The binder covered a surface of the HPr family phosphocarrier protein from Eubacteriales where helices exposed leucine, isoleucine and valine side chains, bordered by a short loop and by strands bearing charged residues. The starting design was a helical minibinder of 91 residues. All structures and binding outcomes described here came from computation, and none was measured.

Target sequence: MIKVPVNFKRTEDAVEFVKIANEYPFQMDLASGSRIVDAKSLLGTIAISQAEGLSLRIYSNPSPSTEQLLNAMQNYL

Starting binder sequence: FSPRFMRILRRVLRFLFRRLFRRWIRRGGTPESFYRFFIRRYGEAGREIVEDILAYGDEEEENEFGVEDNEDESVLELEYRLYRALLRALA

Predicted complex (target, then binder):
């Protein structure tokens, strides 16, 4: 599992984040403490987007594909 | 988010619950498997909707947001349309 911090500056960032997440086959969650949503859900991501200590969980071992995903999302990390 | 935003988001998620639940059952799914899916996808906000509907039922308000029912569109596509409706309601 890969775990990285996430920070959304604007609501529009969540929309683009979800677009990118849906381009990859990995299971991914957004988490803040005990709150967790599917990172591929638009409304779920918006619902958690203002939470403190937000992190992305990617349920995969590091690979070229996970590196590509993280690079595509780097503006939100 | 403001209390108004959260009230509208809750109404949107309730509408989403109704549309997705109908599809799930028609495709041979069970209520319990749908509740797990909905909670996994939307987390605490989703759980609150499920619990509220099970405790108090659901109000009938067909097409509250002016979003046509298209069973061929993906869950994400429906979410995008509902998000735009949420923004209009906030304006």
């Amino acid at each position: 599992m890969i775990k990285v911090p996430v920070n959304f500056k604007r609501t529009e960032d969540a929309v683009e984040f979800v677009k990118i997440a849906n381009e990859y086959p990995f299971q991914m969650d957004l988490a803040s403490g005990s709150r967790i949503v599917d990172a591929k859900s638009l409304l779920g991501t918006i619902a958690i987007s203002q939470a403190e200590g937000l992190s992305l969980r990617i349920y995969s071992n590091p690979s070229p594909s996970t590196e590509q995903l993280l690079n595509a999302m780097q503006n939100y990390l | 988010f403001s209390p108004r935003f959260m009230r509208i988001l809750r109404r949107v998620l309730r509408f989403l619950f109704r549309r997705l639940f109908r599809r799930w059952i028609r495709r041979g799914g069970t209520p319990e498997s749908f509740y797990r899916f909905f909670i996994r996808r939307y987390g605490e906000a989703g759980r609150e909707i499920v619990e509220d509907i099970l405790a108090y039922g659901d109000e009938e308000e067909e097409n509250e947001f002016g979003v046509e029912d298209n069973e061929d569109e993906s869950v994400l596509e429906l979410e995008y349309r509902l998000y735009r409706a949420l923004l209009r309601a906030l304006a």

In the starting model, binder helix 1 lay against target Leu43, Ile46 and Ala47, helix 2 met the stretch from Asp38 to Gly44, and helix 4 reached from Ser41 and Leu42 across to Thr11, Val15 and Asn22. Each mutant was made from, and compared with, the current lead, meaning the best design up to that point. All substitutions were in the binder.

The first mutant, p.Glu79Asn, altered a helix 4 glutamate that rested against target Ser41, Leu42 and Leu43 and hydrogen-bonded to the backbone of both leucines. Predicted binding was greatly reduced, and the starting design was retained. The mutant could not be placed reliably on the target. A carboxylate is well suited to backbone NH groups exposed at the start of a helix, and the shorter, neutral asparagine probably could not reproduce that arrangement.

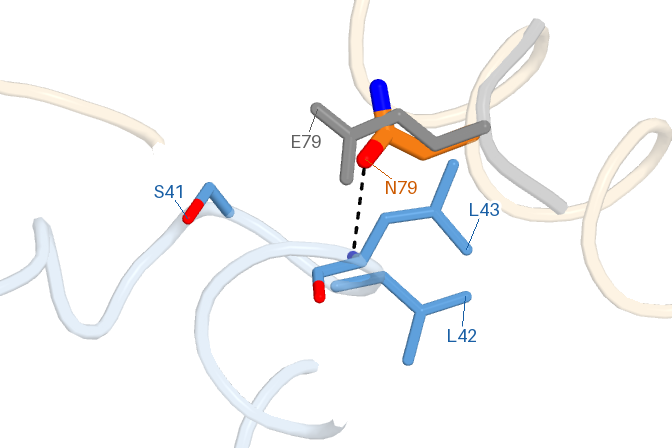
The p.Glu79Asn substitution, with the old side chain in gray, the new one in orange and target Ser41, Leu42 and Leu43 in blue. These views use one predicted model apiece and draw its polar contacts as dashes; some don't hold up in repeat predictions, and the text doesn't count them.

Also in helix 4, p.Leu76Ser replaced a leucine that contacted target Asn22. Predicted binding was essentially unchanged, and leucine stayed. The serine only grazed target Asn22 and Lys40, while binder Glu79 gained a hydrogen bond to target Ser41 and lost its packing against Leu42. The leucine's bulk apparently contributed little, or its loss was offset.

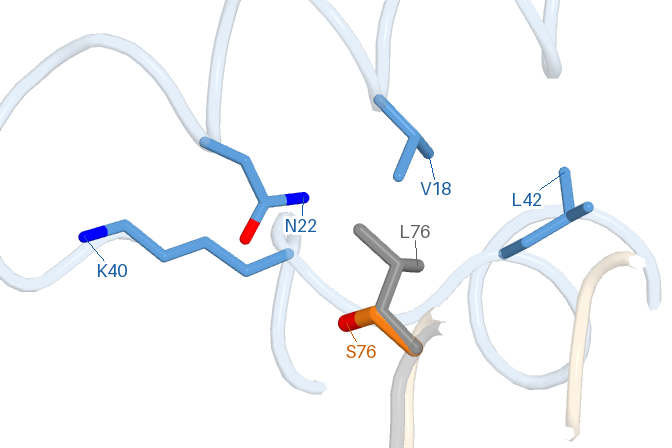
The p.Leu76Ser substitution beside target Val18, Asn22, Lys40 and Leu42.

The substitution p.Ala45Gln lengthened a helix 3 residue that had only marginal contact with target Ala47. This mutant performed about as well as the current lead in silico and was not adopted. Glutamine likewise just brushed Ala47, suggesting that its amide found no partner.

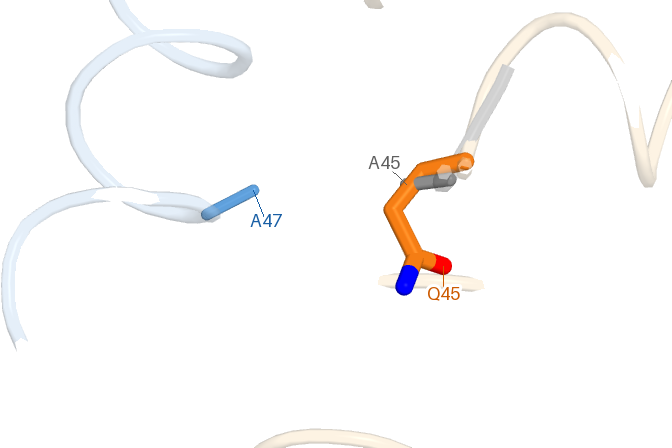
The p.Ala45Gln substitution near target Ala47.

With p.Tyr80Leu, an aliphatic side chain replaced a helix 4 tyrosine that lay against target Val15 and Leu42. Predicted binding was improved, and the mutant became the current lead. Leu80 kept the contact with target Leu42 and exchanged Val15 for Lys19. Leucine may have fitted better than the larger ring between Leu42 and the hydrocarbon portion of the lysine side chain.

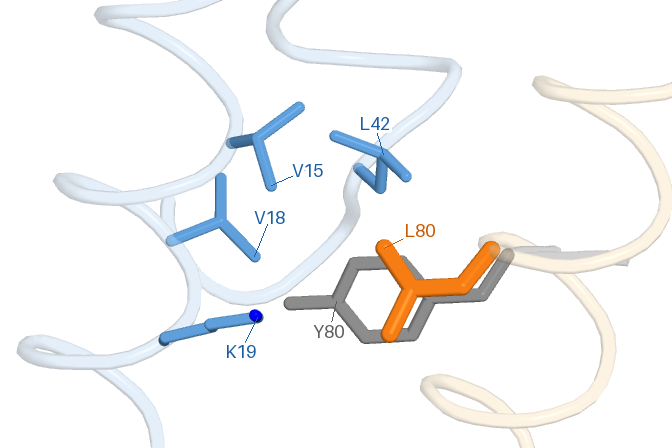
The p.Tyr80Leu substitution among target Val15, Val18, Lys19 and Leu42.

The double mutant p.Arg40Tyr/p.Tyr83Val changed a helix 2 arginine that formed salt bridges with target Asp29 and Asp38, and a helix 4 tyrosine that spanned target Thr11, Val15, Leu42 and Ile46. It underperformed severely in silico and was discarded. No dependable complex emerged. Losing the charge pairing, shrinking a broad hydrophobic contact, or both could have been responsible.

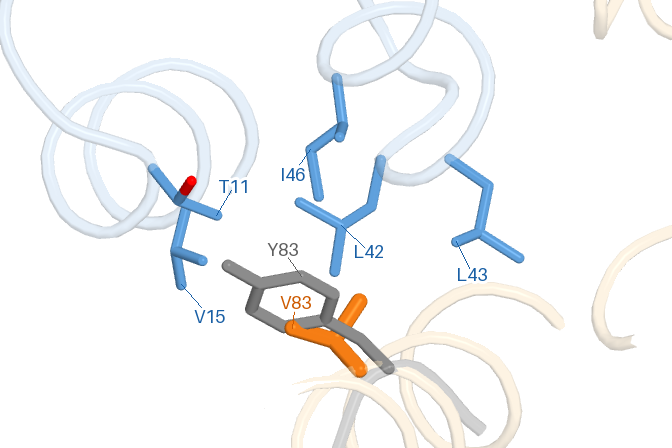
The p.Tyr83Val substitution with target Thr11, Val15, Leu42, Leu43 and Ile46.

In the loop after helix 2, p.Gly43Trp replaced a glycine that skimmed target Ile36 and Val37. Predicted binding was much weaker, so glycine was kept. The tryptophan made only glancing contact with target Ser34 and Ile36. Binder Arg40 ceded its salt bridge with target Asp38 to binder Arg41, which lost its packing and backbone hydrogen bond with target Ser41. New contacts from binder Glu44 and Glu79 to target Arg35 and Ser41, respectively, did not compensate. The loop may have needed glycine's small size or flexibility to seat its neighbours.

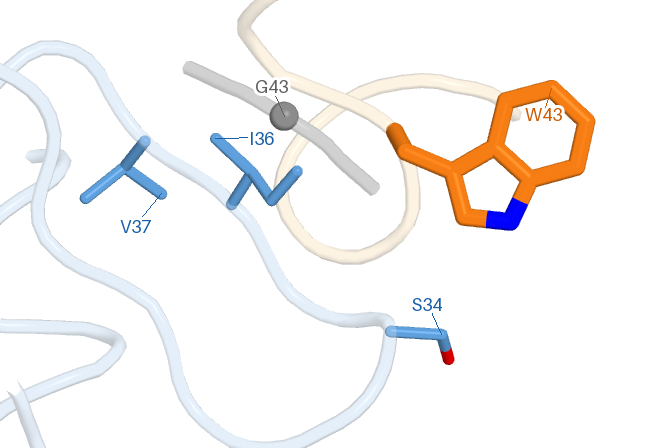
The p.Gly43Trp substitution beside target Ser34, Ile36 and Val37.

Two side chains were shortened in p.Phe5Ala/p.Glu79Ser: the helix 1 phenylalanine touching target Ile46, and the glutamate bonded to the backbone of target Leu42 and Leu43. The pair was predicted to impair binding severely and was dropped. The binder's position became uncertain. Given the asparagine result, losing Glu79 might have sufficed, leaving the role of Phe5 unresolved.

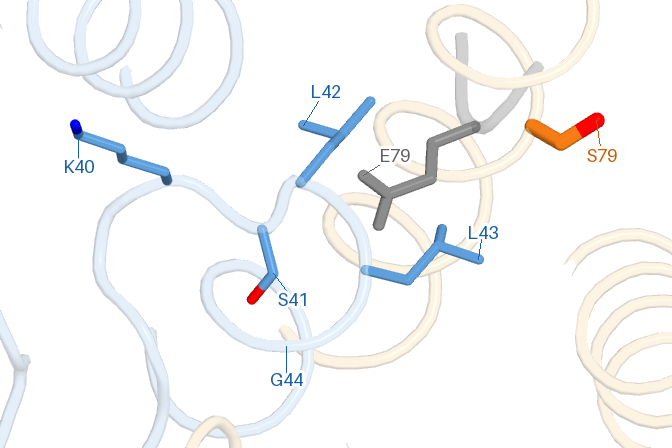
The p.Glu79Ser substitution, overlaid on the earlier design's pose, with target Lys40 through Gly44.

The mutant p.Gly66Glu added a charge at a loop position with no persistent target contact. Predicted binding stayed about the same, and the current lead stood. The glutamate did not engage the target either, consistent with a site outside the interface.

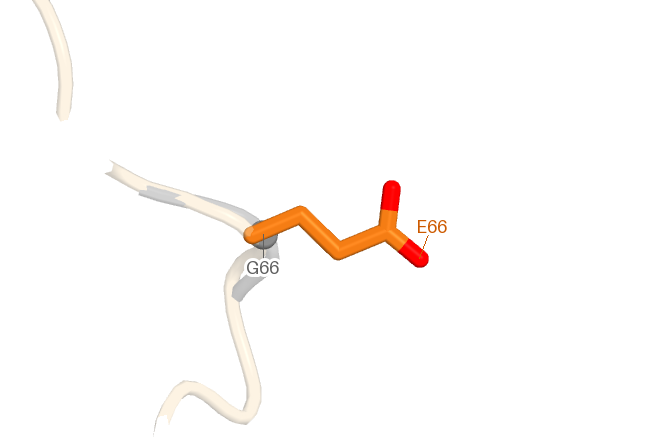
The p.Gly66Glu substitution, with no target residue near enough to be drawn.

In p.Tyr83Glu, an acidic residue replaced the ring covering target Thr11, Val15, Leu42 and Ile46. This was predicted to weaken binding, and tyrosine was retained. Of those partners, glutamate kept only Leu42. A smaller, charged side chain was presumably a poor match for this largely nonpolar patch.

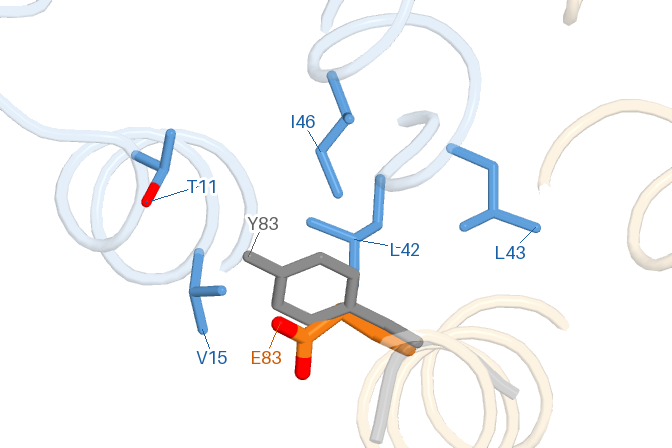
The p.Tyr83Glu substitution facing target Thr11, Val15, Leu42, Leu43 and Ile46.

The substitution p.Arg41Lys concerned a helix 2 arginine that lay against target Asp38 and Ser41. Its main chain hydrogen-bonded to Ser41 and to the Asp38 backbone, and the residue also bonded to the backbone of target Lys40. Predicted binding was effectively unchanged, and arginine stayed. Lysine preserved the packing and main-chain bonds, lost the Lys40 bond, and took over the Asp38 salt bridge from binder Arg40. The exchange probably balanced out because both side chains were positive and the main-chain bonds survived.

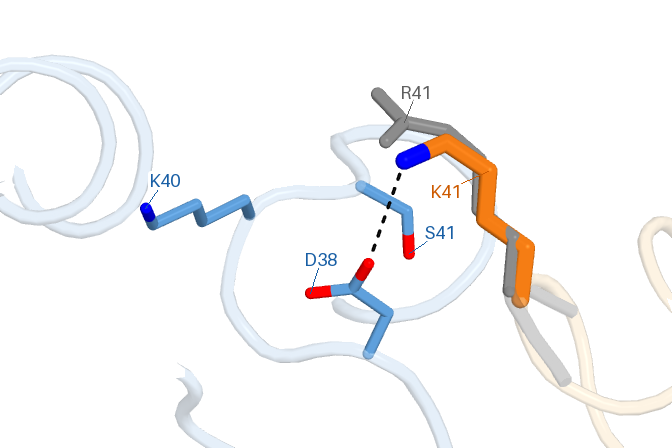
The p.Arg41Lys substitution with target Asp38, Lys40 and Ser41.

Within helix 4, p.Glu79Tyr/p.Tyr83Val replaced both the glutamate bonded to the backbone of target Leu42 and Leu43 and the tyrosine covering the patch around target Val15 and Ile46. Predicted binding was far weaker, and neither substitution was kept. The modelling gave no trustworthy bound arrangement. Both positions had been sensitive to single substitutions, so either could have contributed.

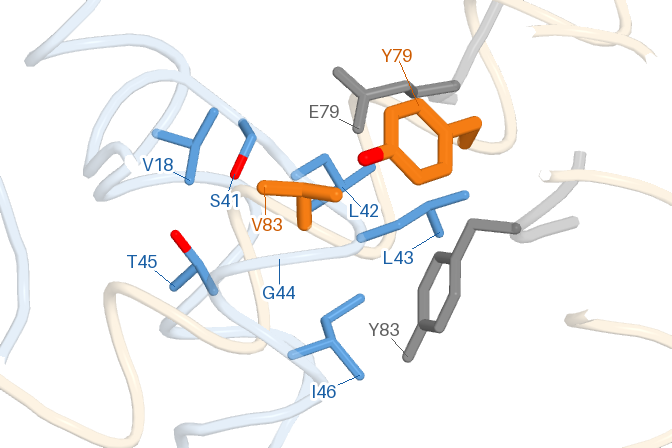
The p.Glu79Tyr/p.Tyr83Val pair, overlaid on the earlier design's pose, with target Val18 and Ser41 through Ile46.

The mutant p.Leu9Phe/p.Glu79Phe put rings in place of a helix 1 leucine touching target Ala47 and the glutamate seated against target Ser41, Leu42 and Leu43. It underperformed the current lead by a wide margin in silico and was set aside. Its binding mode could not be established. Phenylalanine's side chain could not accept the backbone hydrogen bonds, making position 79 the likelier cause, although this mutant alone could not separate the two.

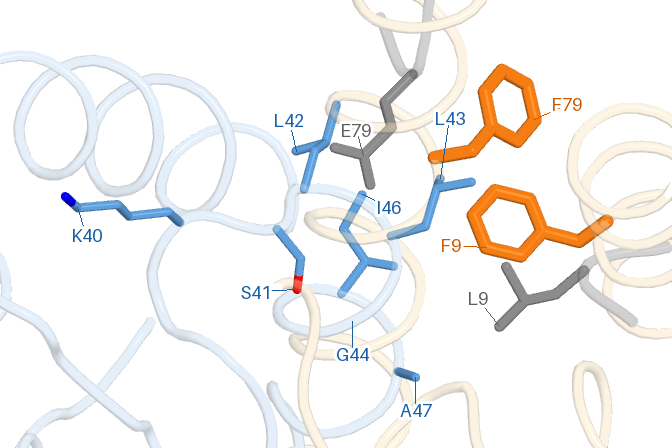
The p.Leu9Phe/p.Glu79Phe pair, overlaid on the earlier design's pose, with target Lys40 through Gly44, Ile46 and Ala47.

The single substitution p.Leu9Phe enlarged the same leucine beside target Ala47, with binder Glu79 intact. Predicted binding was stronger, and this mutant, which also carried Leu80, became the current lead. Phe9 reached target Leu43 as well as Ala47, and binder Arg41 gained a salt bridge with target Asp38. Binder Phe1 and Phe5 lost their packing against target Ile46, as did Tyr83 against target Thr11. The ring's wider hydrophobic coverage plausibly outweighed those losses, and the result implicated p.Glu79Phe in the preceding decline.

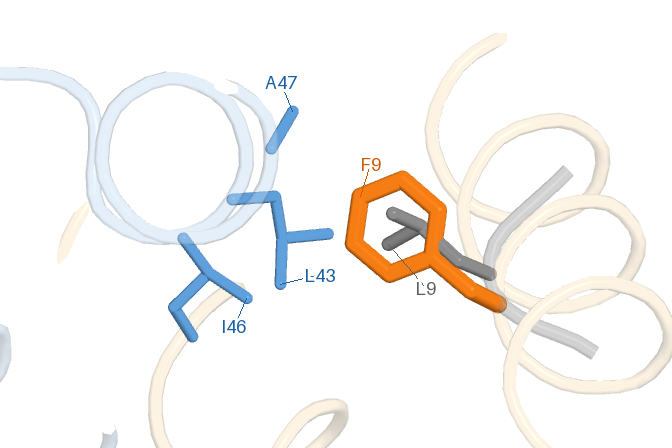
The p.Leu9Phe substitution beside target Leu43, Ile46 and Ala47.

In p.Phe9Ile/p.Ala45Phe, the ring on target Leu43 and Ala47 was removed, and another replaced the alanine at the edge of Ala47. Predicted binding was reduced, leaving the current lead in place. Ile9 scarcely reached target Ile46 and Ala47, whereas Phe45 settled against target Val37, Ala47 and Ile48. Binder Phe5, Val12 and Tyr83 gained contacts, but Arg41 lost its packing and salt bridge with target Asp38, and Leu76 its contact with target Lys19. Added packing elsewhere perhaps failed to replace the ring at position 9, though Phe45 could itself have been disruptive.

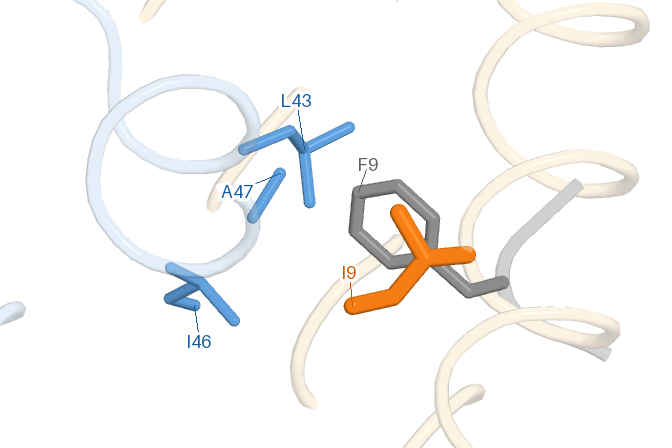
The p.Phe9Ile substitution with target Leu43, Ile46 and Ala47.

The substitution p.Phe9Tyr added a hydroxyl to the ring contacting target Leu43 and Ala47. It made no appreciable difference to predicted binding, and phenylalanine remained. Tyrosine kept both contacts and hydrogen-bonded to the Leu43 backbone. Binder Phe1 gained contact with target Ala47, while Arg41 lost its salt bridge with target Asp38. The shared aromatic ring seemed to matter more than the extra bond.

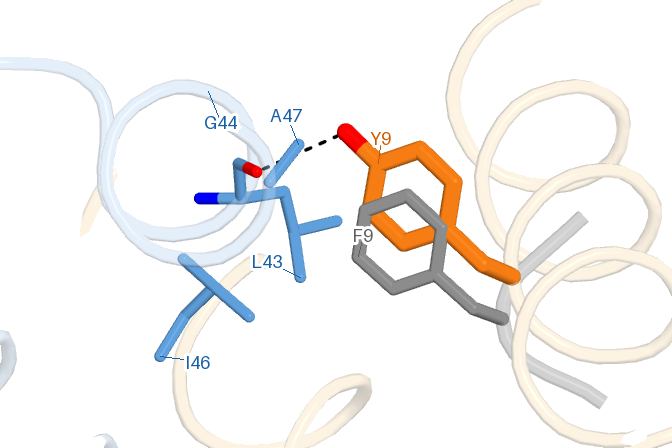
The p.Phe9Tyr substitution near target Leu43, Gly44, Ile46 and Ala47.

With p.Glu79Asp, the side chain bonded to the backbone of target Leu42 and Leu43 kept its charge but lost a methylene group. The mutant underperformed in silico and was not carried forward. Aspartate still touched both leucines but bonded only to Leu42 and no longer lay against target Ser41. Binder Arg40 gained a main-chain bond with target Asp38, and Leu76 lost contact with target Lys19. The carboxylate apparently preserved part of the interaction, while the full arrangement required glutamate's reach.

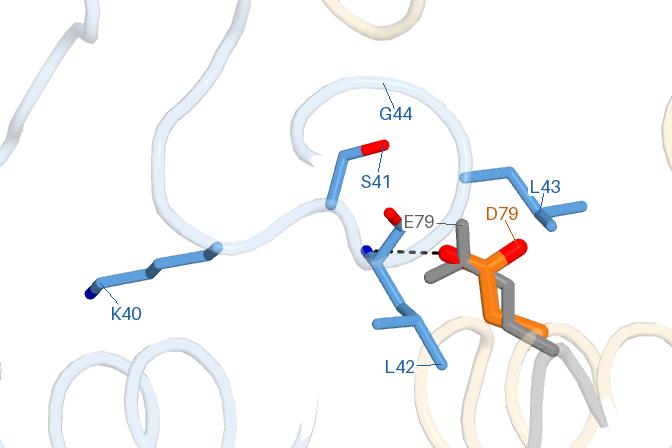
The p.Glu79Asp substitution with target Lys40 through Gly44.

The mutant p.Phe1Met/p.Leu13Met changed the N-terminal phenylalanine, which touched target Gln50 and bonded to it through its own backbone, and a helix 1 leucine resting on target Leu43. It outperformed the current lead in silico and replaced it. Met1 lay against target Thr11 instead, and Met13 maintained the Leu43 contact. Binder Glu44 gained a salt bridge with target Arg35, whereas Arg41 lost its bridge with target Asp38 and Leu76 its contact with target Lys19. Flexible methionines may have conformed better to the surface, but neither substitution could be credited individually.

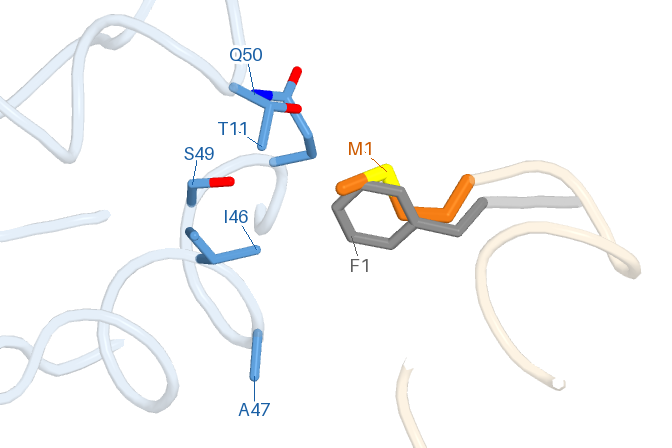
The p.Phe1Met substitution with target Thr11, Ile46, Ala47, Ser49 and Gln50.

On this background, p.Arg41Lys again replaced the arginine engaging target Asp38, Lys40 and Ser41. Predicted binding was comparable to that of the current lead, which was retained. Lysine kept the main-chain bonds and traded the Lys40 hydrogen bond for an Asp38 salt bridge, while binder Met1 lost contact with target Thr11. As before, either basic residue appeared adequate.

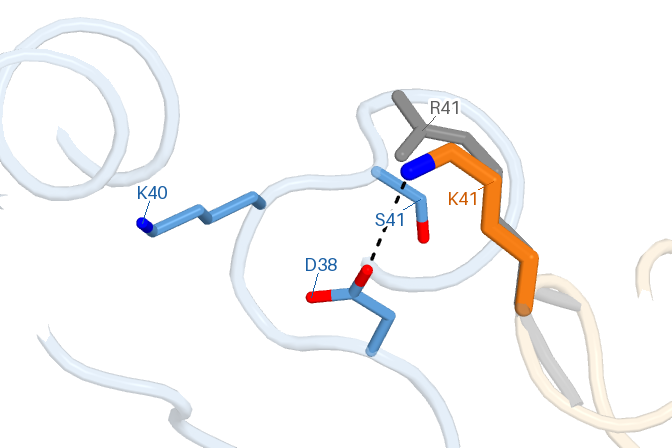
The p.Arg41Lys substitution beside target Asp38, Lys40 and Ser41.

The best design overall was p.Phe1Met/p.Leu9Phe/p.Leu13Met/p.Tyr80Leu. Its predicted binding was much stronger than that of the starting design, and its interface was modelled with confidence.

Final binder sequence: MSPRFMRIFRRVMRFLFRRLFRRWIRRGGTPESFYRFFIRRYGEAGREIVEDILAYGDEEEENEFGVEDNEDESVLELELRLYRALLRALA

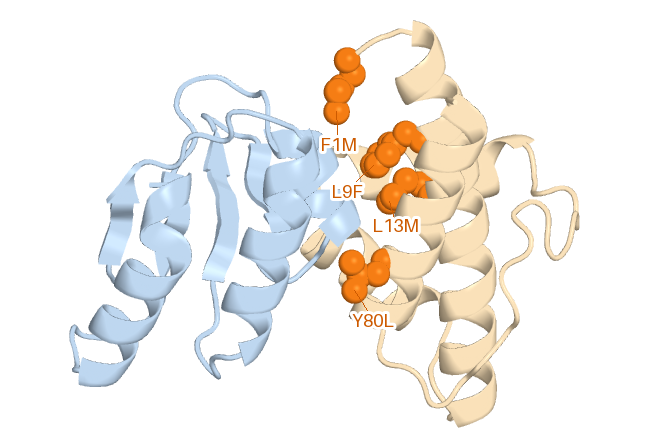
The whole final complex, with the target in pale blue, the binder in pale orange and side chains differing from the start as orange spheres.

Taken together, the predictions favored a binder with glutamate at position 79, hydrogen-bonded to the backbone of target Leu42 and Leu43 and surrounded by hydrophobic contacts. The preferred binder residues were tyrosine at 83 over target Val15, Leu42 and Ile46, leucine at 80 against target Lys19 and Leu42, and phenylalanine or tyrosine at 9 across target Leu43 and Ala47. Methionines at 1 and 13 were favored as a pair. At the polar edge, either arginine or lysine at binder position 41 supported main-chain bonds to target Asp38 and Ser41, while serine at 76, glutamine at 45 and glutamate at 66 were tolerated without benefit. The predictions argued against shortening or neutralizing binder Glu79, placing an acidic residue at 83 and putting a bulky ring in place of Gly43, and, less certainly, against giving up the aromatic ring at position 9.